# Designing a minibinder against multiprotein-bridging factor 1

This site on multiprotein-bridging factor 1 asks a binder to do two chemical jobs in a small space. It must cover a tyrosine ring and nearby small hydrophobic groups, while finding polar partners for acidic side chains and the backbone of an adjoining loop. The starting design is a helical minibinder of 94 residues. All structures and binding effects here are computed predictions, not measurements, and may be mistaken.

Target sequence: MELEYDPLVCFGRHLAATRRNAGVSQEALAYDSGMSRSYLSEIERGLRNVALRNICVLAETLRVPPSALLEFDRTPSADKARRSPKQRSGARLGDEVATKGGRTGLERGKKGRAG

Starting binder: MFTLEQALEAYRRIIEEFKKLPSADLEEIRRIIERVGREEGLPEEKIRDQVEYHQRGFRYYLKKYGENGRAAFREFVRRMEFNAERFAEMLLEQ

This is the structural model for those sequences.
Amino acid sequence: MELEYDPLVCFGRHLAATRRNAGVSQEALAYDSGMSRSYLSEIERGLRNVALRNICVLAETLRVPPSALLEFDRTPSADKARRSPKQRSGARLGDEVATKGGRTGLERGKKGRAG
Amino acid sequence: MFTLEQALEAYRRIIEEFKKLPSADLEEIRRIIERVGREEGLPEEKIRDQVEYHQRGFRYYLKKYGENGRAAFREFVRRMEFNAERFAEMLLEQ
Repeated sequence: MELEYDPLVCFGRHLAATRRNAGVSQEALAYDSGMSRSYLSEIERGLRNVALRNICVLAETLRVPPSALLEFDRTPSADKARRSPKQRSGARLGDEVATKGGRTGLERGKKGRAG
Repeated sequence: MFTLEQALEAYRRIIEEFKKLPSADLEEIRRIIERVGREEGLPEEKIRDQVEYHQRGFRYYLKKYGENGRAAFREFVRRMEFNAERFAEMLLEQ
């Protein structure tokens, strides 16, 4: 039995929007929630199955009820229906530990003076 | 190699040092994390990553509290204490 929408993608997009509306950077939310930036980035991209405890921590950090984070838009997108990642889950039980999914190397975006 | 208990102890000690200060700047935060991390035997790469991570966190608090450096530092320390277990677990990840 499959859902008609990808809940990971829908949640991640709604989380990102909620965070932006609060004026909070991805790095700040990750820090306040005790998560690595890469883990939070993967959540917002729909690549991580987020545990309930982490949803509640994110909600508390953003000062919204957990229900507000679950009120995401569930309208399926035909071109996005195939984003059901098998997830490189870090096997988080009651905890959120950044999986070693990548290096958080912020590339040198400074090429002289870009502004 | 190090254990979760060692990482938790490092964070406990770091937080205790921060609680002794009425405020701190980024350099002071780095020095305390580096000293305690080395004393607890944490790898230099892990210490460097944690310094950068926590300095970015403190910059956010400085901006959030609008130049009130004492309030920003106090809340930074409270957040670190609240997240100590998660931060220690992050040290054990690659």

The site comprises a helical stretch of the target (E27, A28 and A30 to S33), the following loop (G34 to S36), and helical residues R53, N54 and V57. The binder meets it with helices 3 and 4. Binder Y53, H54, Y61, F76, R79 and F87 surround target Y31, while binder Y60 lies against target A28. Along helix 4, binder N83, R86 and M90 follow the target's loop.

Mutations are always in the binder. Each mutant is compared with the parent sequence, meaning the best design up to that point.

## E85N+R86H+E89D

E85N+R86H+E89D scores far below the parent sequence and has no reliably predicted binding mode. Of these helix 4 residues, only R86 has steady contacts in the parent, against target G34 and V57. Histidine's shorter reach may matter, though asparagine and aspartate also favor helices less than glutamate does.

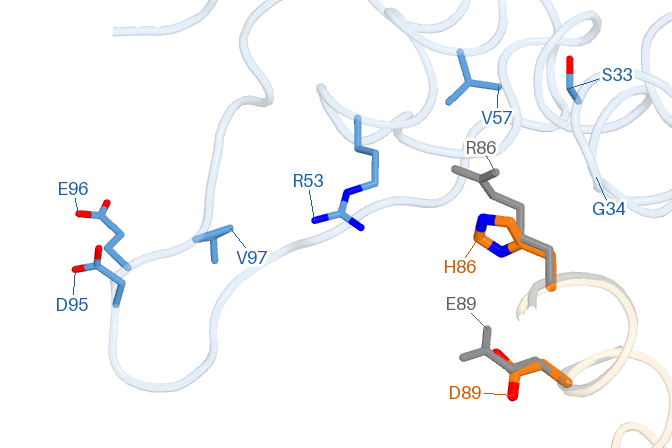
R86H and E89D near target G34, R53 and V57, with old side chains gray, new ones orange and target residues blue. Here and below, any dashes link polar atoms that lie close in one sampled model; the text counts only contacts that most of the models share.

## H54F+R86L+M90Q

H54F+R86L+M90Q also scores far below the parent, and its placement is uncertain. Phenylalanine cannot make the hydrogen bond from binder H54, in helix 3, to target Y31. Leucine shortens the side chain lying against target G34 and V57, and glutamine puts a polar group where methionine covers target M35 and S36. Any of these could contribute.

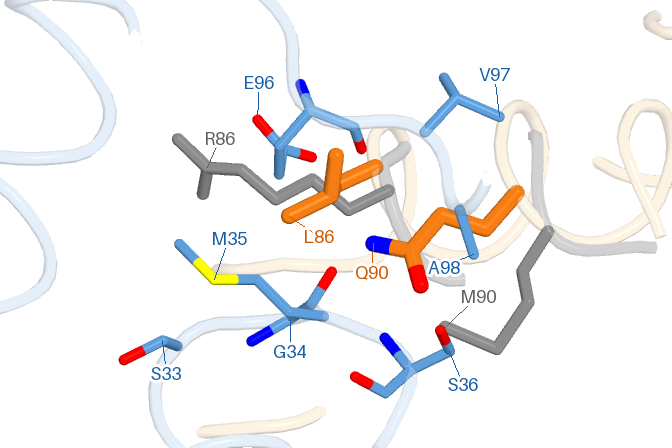
R86L and M90Q, overlaid on the parent's pose, near target G34, M35 and S36.

## Y60I+A71E+E89R

Y60I+A71E+E89R scores above the parent sequence and replaces it. In helix 3, isoleucine keeps the tyrosine's contact with target A28 and adds target E27, suggesting that a compact hydrophobic group suits this shallow surface. The binder shifts, and its R86 gains a hydrogen bond to target N54. Binder positions 71 and 89 make no lasting contact before or after, but their share in the gain cannot be separated out.

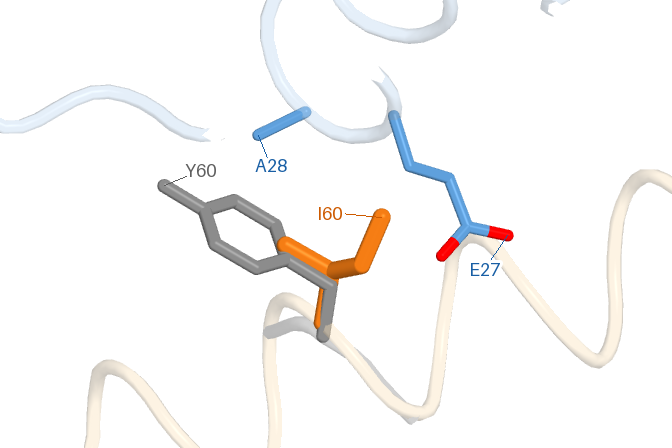
Y60I beside target E27 and A28, with the old binder overlaid on the new pose.

## L42I+I60Y+L92A

With L42I+I60Y+L92A, the design scores far below the parent and loses any well-defined pose. Tyrosine replaces the isoleucine on target E27 and A28, yet the starting design docks with that same tyrosine. Binder L42 and L92 have no steady target contacts, so an effect on the binder's own packing is possible.

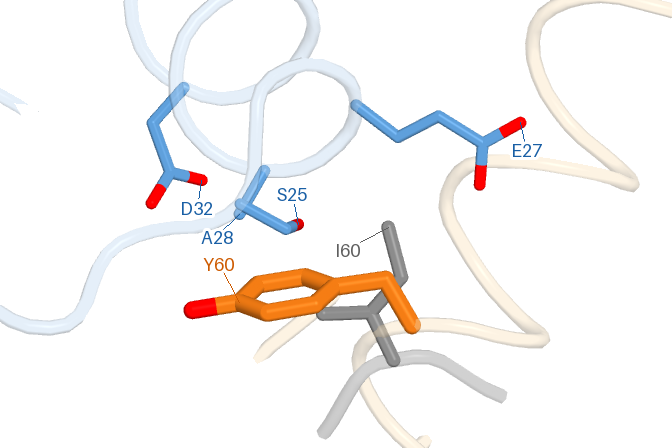
I60Y near target E27, A28 and D32.

## H54F+R79K+N83Q

H54F+R79K+N83Q scores far below the parent, with no trustworthy model of the complex. In the parent, binder H54 hydrogen-bonds to target Y31, binder R79 engages both the charge and backbone of target D32, and binder N83 bonds to the backbone of target Y31 and D32. Lysine keeps the charge and glutamine the amide, but both change the geometry on which hydrogen bonds depend.

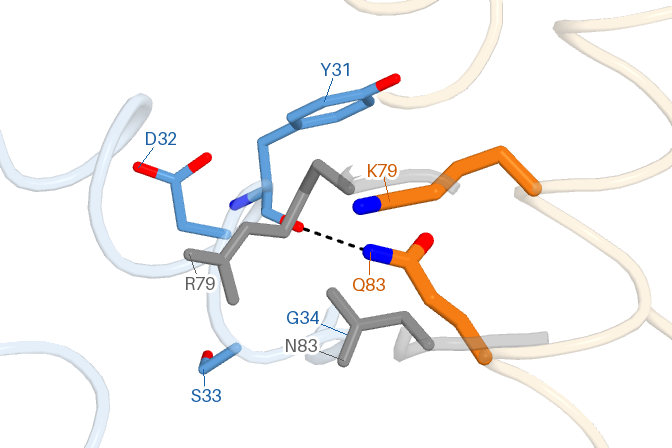
R79K and N83Q near target Y31, D32, S33 and G34.

## R86H+R89H+Q94E

R86H+R89H+Q94E scores far below the parent sequence. Binder R86 hydrogen-bonds to target N54 and the backbone of target S33, whereas histidine, in a shifted pose, only grazes target G34 and V57. Binder positions 89 and 94 stay out of contact, making the lost arginine the likeliest cause. Added packing between binder Y53 and target M35 does not compensate.

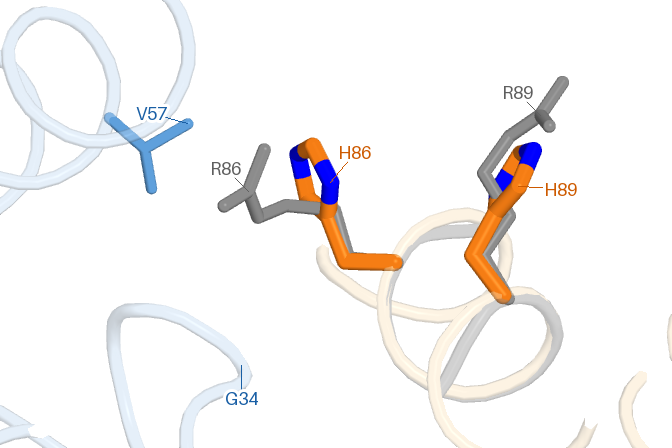
R86H and R89H with target G34 and V57, the old binder overlaid on the new pose.

## H54M+I60H

H54M+I60H scores about level with the parent, which is retained. Methionine still rests on target Y31 without the hydrogen bond, and histidine touches target A28 but not E27. As the binder moves, its Y53 bonds to the backbone of target A30 and its F76 backbone bonds to target Y31. These gains may offset the losses, so the H54 hydrogen bond appears dispensable here.

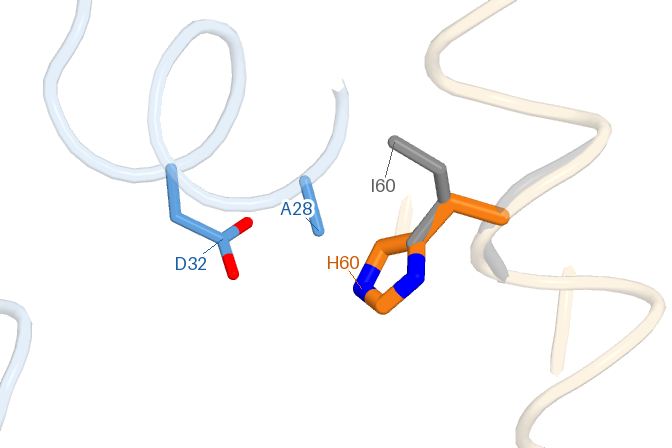
I60H near target A28 and D32, with the old binder overlaid on the new pose.

## Q6E+A10V+K64R

Q6E+A10V+K64R scores above the parent and is carried forward. Binder K64, in helix 3, has no steady partner, but arginine forms a salt bridge with target D32 in an adjusted pose. Its longer reach and broad guanidinium group suit a carboxylate. This is the most direct explanation, although the helix 1 mutations, both away from the target, may help indirectly.

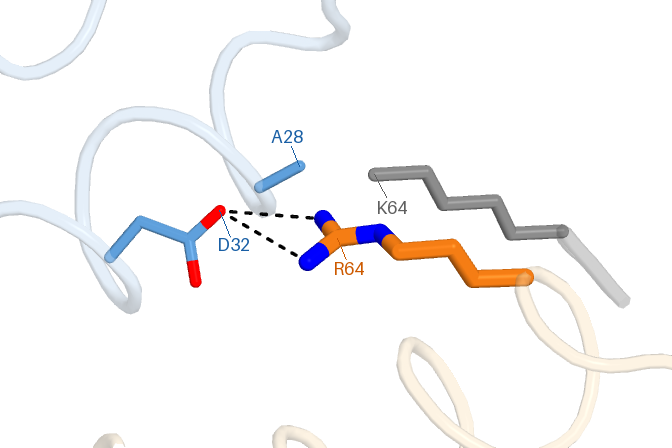
K64R near target A28 and D32.

## M1I+I60A+R89E

M1I+I60A+R89E scores below the parent sequence. Alanine gives up the packing on target E27 and A28, probably because it is too short. The shifted pose also takes binder N83 off target G34 and brings binder R56 near target R37, a like charge. Binder E89 merely brushes target K100, and position 1 remains uninvolved.

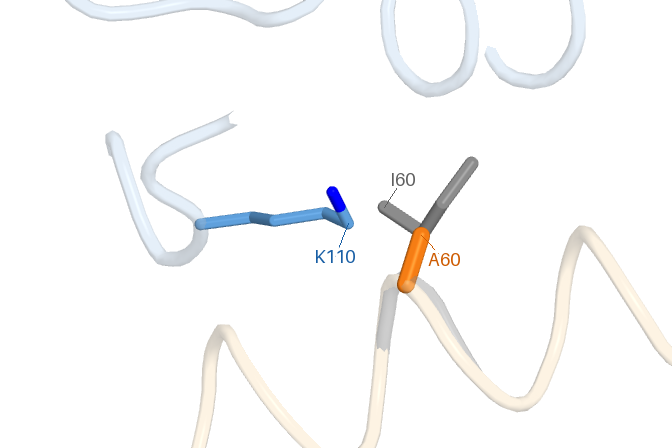
I60A shown with target K110, the old binder overlaid on the new pose.

## I60W+R89I+Q94E

I60W+R89I+Q94E scores far below the parent. Tryptophan touches target V24 and A28 instead of E27 and A28, while the other mutated positions make no steady contact. Binder Y61 gains packing on target D32, but binder R79 loses its salt bridge to that residue and its packing on target Y31, and binder R86 leaves target V57. The bulky ring may be pushing helix 4 out of position.

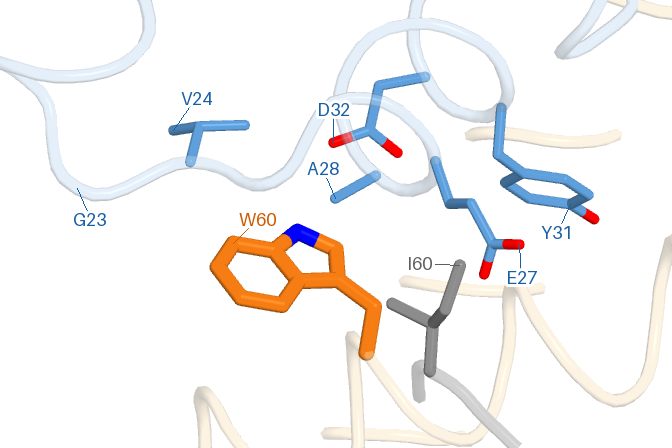
I60W among target V24, E27, A28 and Y31.

## G57M+N83M+F87V

For G57M+N83M+F87V, the prediction finds no dependable pose, and the mutant scores far below the parent. Binder G57, in helix 3, lies just within reach of target Y31, so methionine could crowd the ring. N83M removes the amide that bonds to the target backbone, and F87V shrinks the cover over target Y31 and G34.

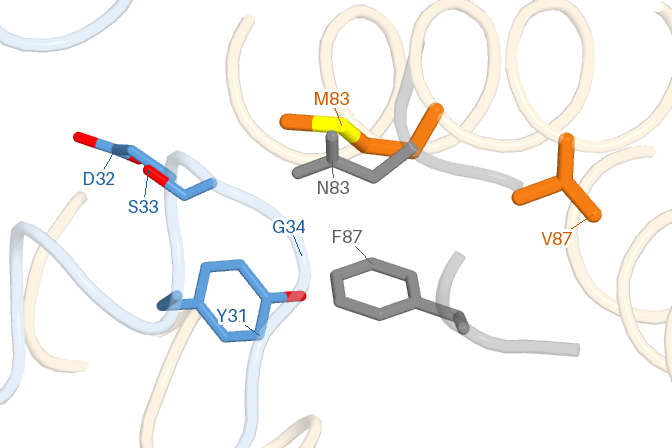
N83M and F87V, overlaid on the parent's pose, near target Y31 to G34.

## R79M+E93D

R79M+E93D scores far below the parent sequence. Methionine keeps the arginine's packing on target Y31 but none of its interactions with target D32. The binder shifts, and its N83 loses the bond to the backbone of target Y31. Since binder position 93 stays clear of the target, the result suggests that position 79 needs its polar head as well as its length.

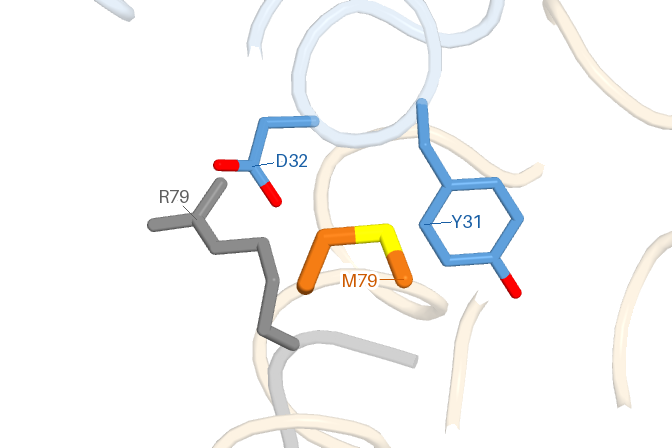
R79M beside target Y31 and D32.

## F87M+R89E

F87M+R89E scores above the parent and becomes the new parent sequence. Flexible methionine covers target Y31 and G34 as phenylalanine does. Glutamate, where arginine has no steady partner, forms a salt bridge with target R53, and binder R79 slips off target Y31 as the pose adjusts. Charge pairing plausibly helps, but it depends on context: binder E89 makes no such bridge in the starting design or in M1I+I60A+R89E.

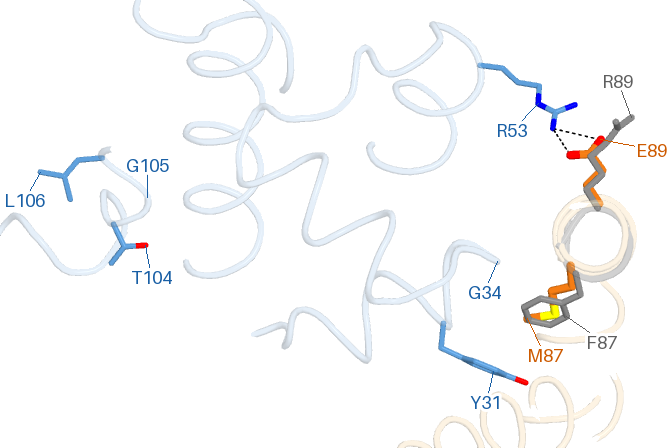
F87M and R89E with target Y31, G34 and R53.

## Y53S+R86N+M90Y

Y53S+R86N+M90Y scores far below the parent. Binder Y53 packs on target Y31 and M35 and bonds to the M35 backbone, whereas serine hardly reaches Y31. Asparagine keeps the bond to the backbone of target S33 and adds bonds to target R53 and N54, but leaves V57. Binder Y90, like M90, rests on target S36. The new contacts in this shifted pose apparently cannot repay the lost aromatic packing and the broken salt bridge from binder R79 to target D32.

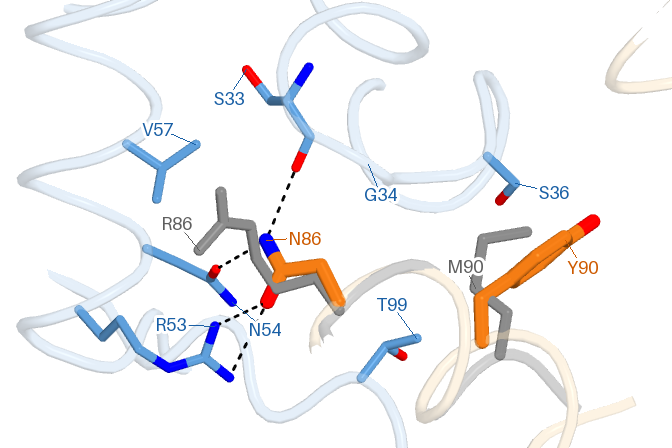
R86N and M90Y near target S33, S36, R53 and N54, the old binder overlaid on the new pose.

## D49S+I60S

D49S+I60S scores far below the parent sequence. Small, polar serine at position 60 touches target A28 but not E27, and binder position 49 has no steady contact either way. The pose changes and binder R79 again loses its salt bridge to target D32, hinting that packing at position 60 helps align distant contacts.

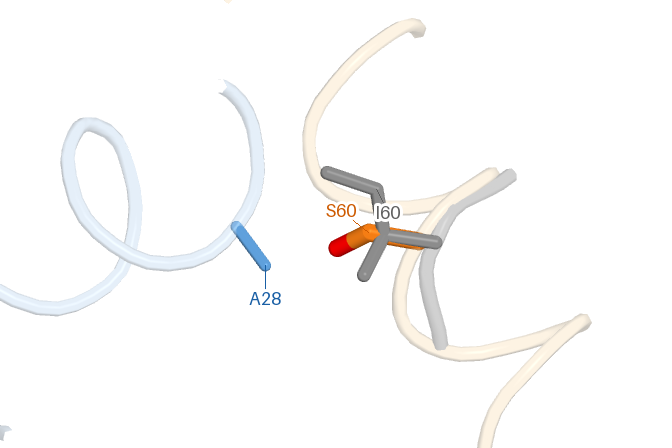
I60S beside target A28, with the old binder overlaid on the new pose.

## R13K+Y53H+M87H

The mutant R13K+Y53H+M87H scores far below the parent. Binder H53 still meets target Y31 but loses the packing and backbone bond to target M35, while binder H87 keeps target G34 and loses Y31. Both histidines probably offer too little hydrophobic cover in the altered pose. Binder position 13 lies outside the interface.

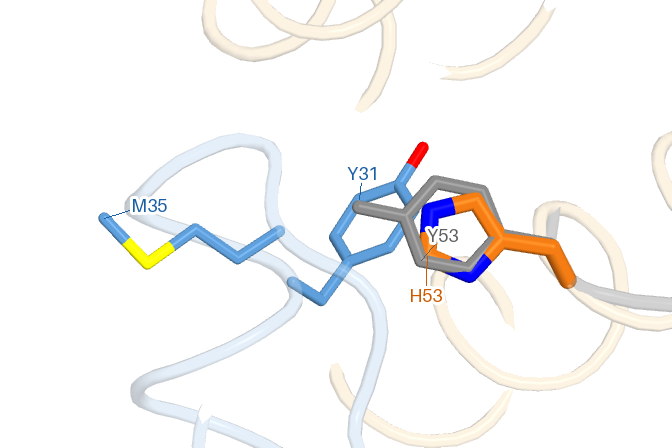
Y53H near target Y31 and M35, with the old binder overlaid on the new pose.

## R79Q+R86A+M90Y

R79Q+R86A+M90Y scores far below the parent. Glutamine still touches target D32, but without the salt bridge or backbone bond. Alanine contacts target G34 in place of S33 and V57, and tyrosine stays on target S36. The loss of both arginines likely outweighs the packing that binder Y61 and N83 gain as the pose moves.

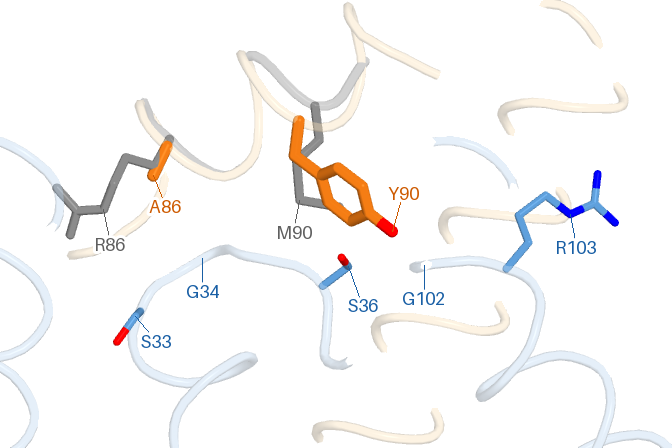
R86A and M90Y near target S33, G34 and S36, the old binder overlaid on the new pose.

## R64Y+F76L+N83E

R64Y+F76L+N83E yields no convincing complex and scores far below the parent sequence. Tyrosine cannot form the salt bridge to target D32, and leucine removes an aromatic neighbor of target Y31. Glutamate replaces a hydrogen-bond donor with a negative charge near backbone carbonyls and target D32, which is expected to be unfavorable.

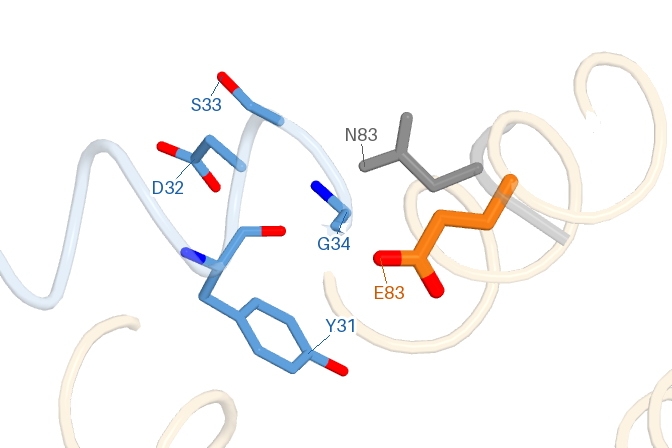
N83E, overlaid on the parent's pose, near target Y31 to G34.

## I60W+R79Y+R86Y

I60W+R79Y+R86Y scores far below the parent, with its position on the target unresolved. Large rings replace the isoleucine on target E27 and A28 and the arginines that engage target D32, S33 and V57. Crowding and lost polar contacts are both plausible causes.

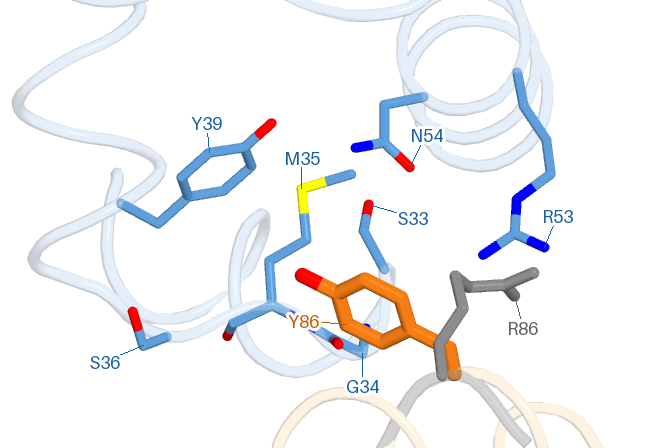
R86Y, overlaid on the parent's pose, near target S33, G34, R53 and N54.

## The resulting design

The best design is the F87M+R89E mutant, which scores far above the start and has a confidently predicted interface. It differs from the start by Q6E+A10V+Y60I+K64R+A71E+F87M, position 89 having returned to glutamate.

Final binder: MFTLEEALEVYRRIIEEFKKLPSADLEEIRRIIERVGREEGLPEEKIRDQVEYHQRGFRIYLKRYGENGREAFREFVRRMEFNAERMAEMLLEQ

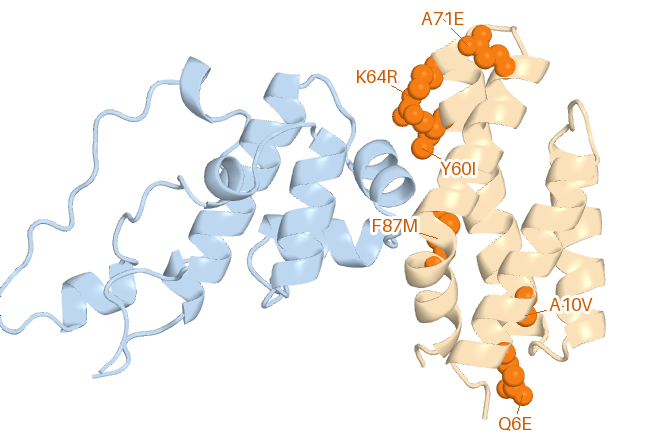
The final complex, with the target pale blue, the binder pale orange and side chains that differ from the start as orange spheres.

## What this target wants from a binder

The predictions favor enclosing target Y31 with binder Y53, H54, Y61, F76 and M87, and ringing target D32 with binder Y61, R64 and R79. Position 53 seems to need tyrosine's reach to target M35, position 87 a sizeable hydrophobic side chain, and position 60 a compact one such as isoleucine over target E27 and A28. Methionine at 54 with histidine at 60 is a tolerated alternative.

Along helix 4, the predictions favor asparagine at 83 and arginine at 79 and 86, all hydrogen-bonding to the target backbone, with methionine at 90 over target S36. Salt bridges from binder R56 to target E27 and from binder E89 to target R53 complete the edges.

The predictions argue against replacing R79, N83 or R86, even conservatively, against shrinking Y53, and against very small or very bulky residues at 60. Because every mutant combines mutations, these preferences are inferences, best supported where several mutants agree.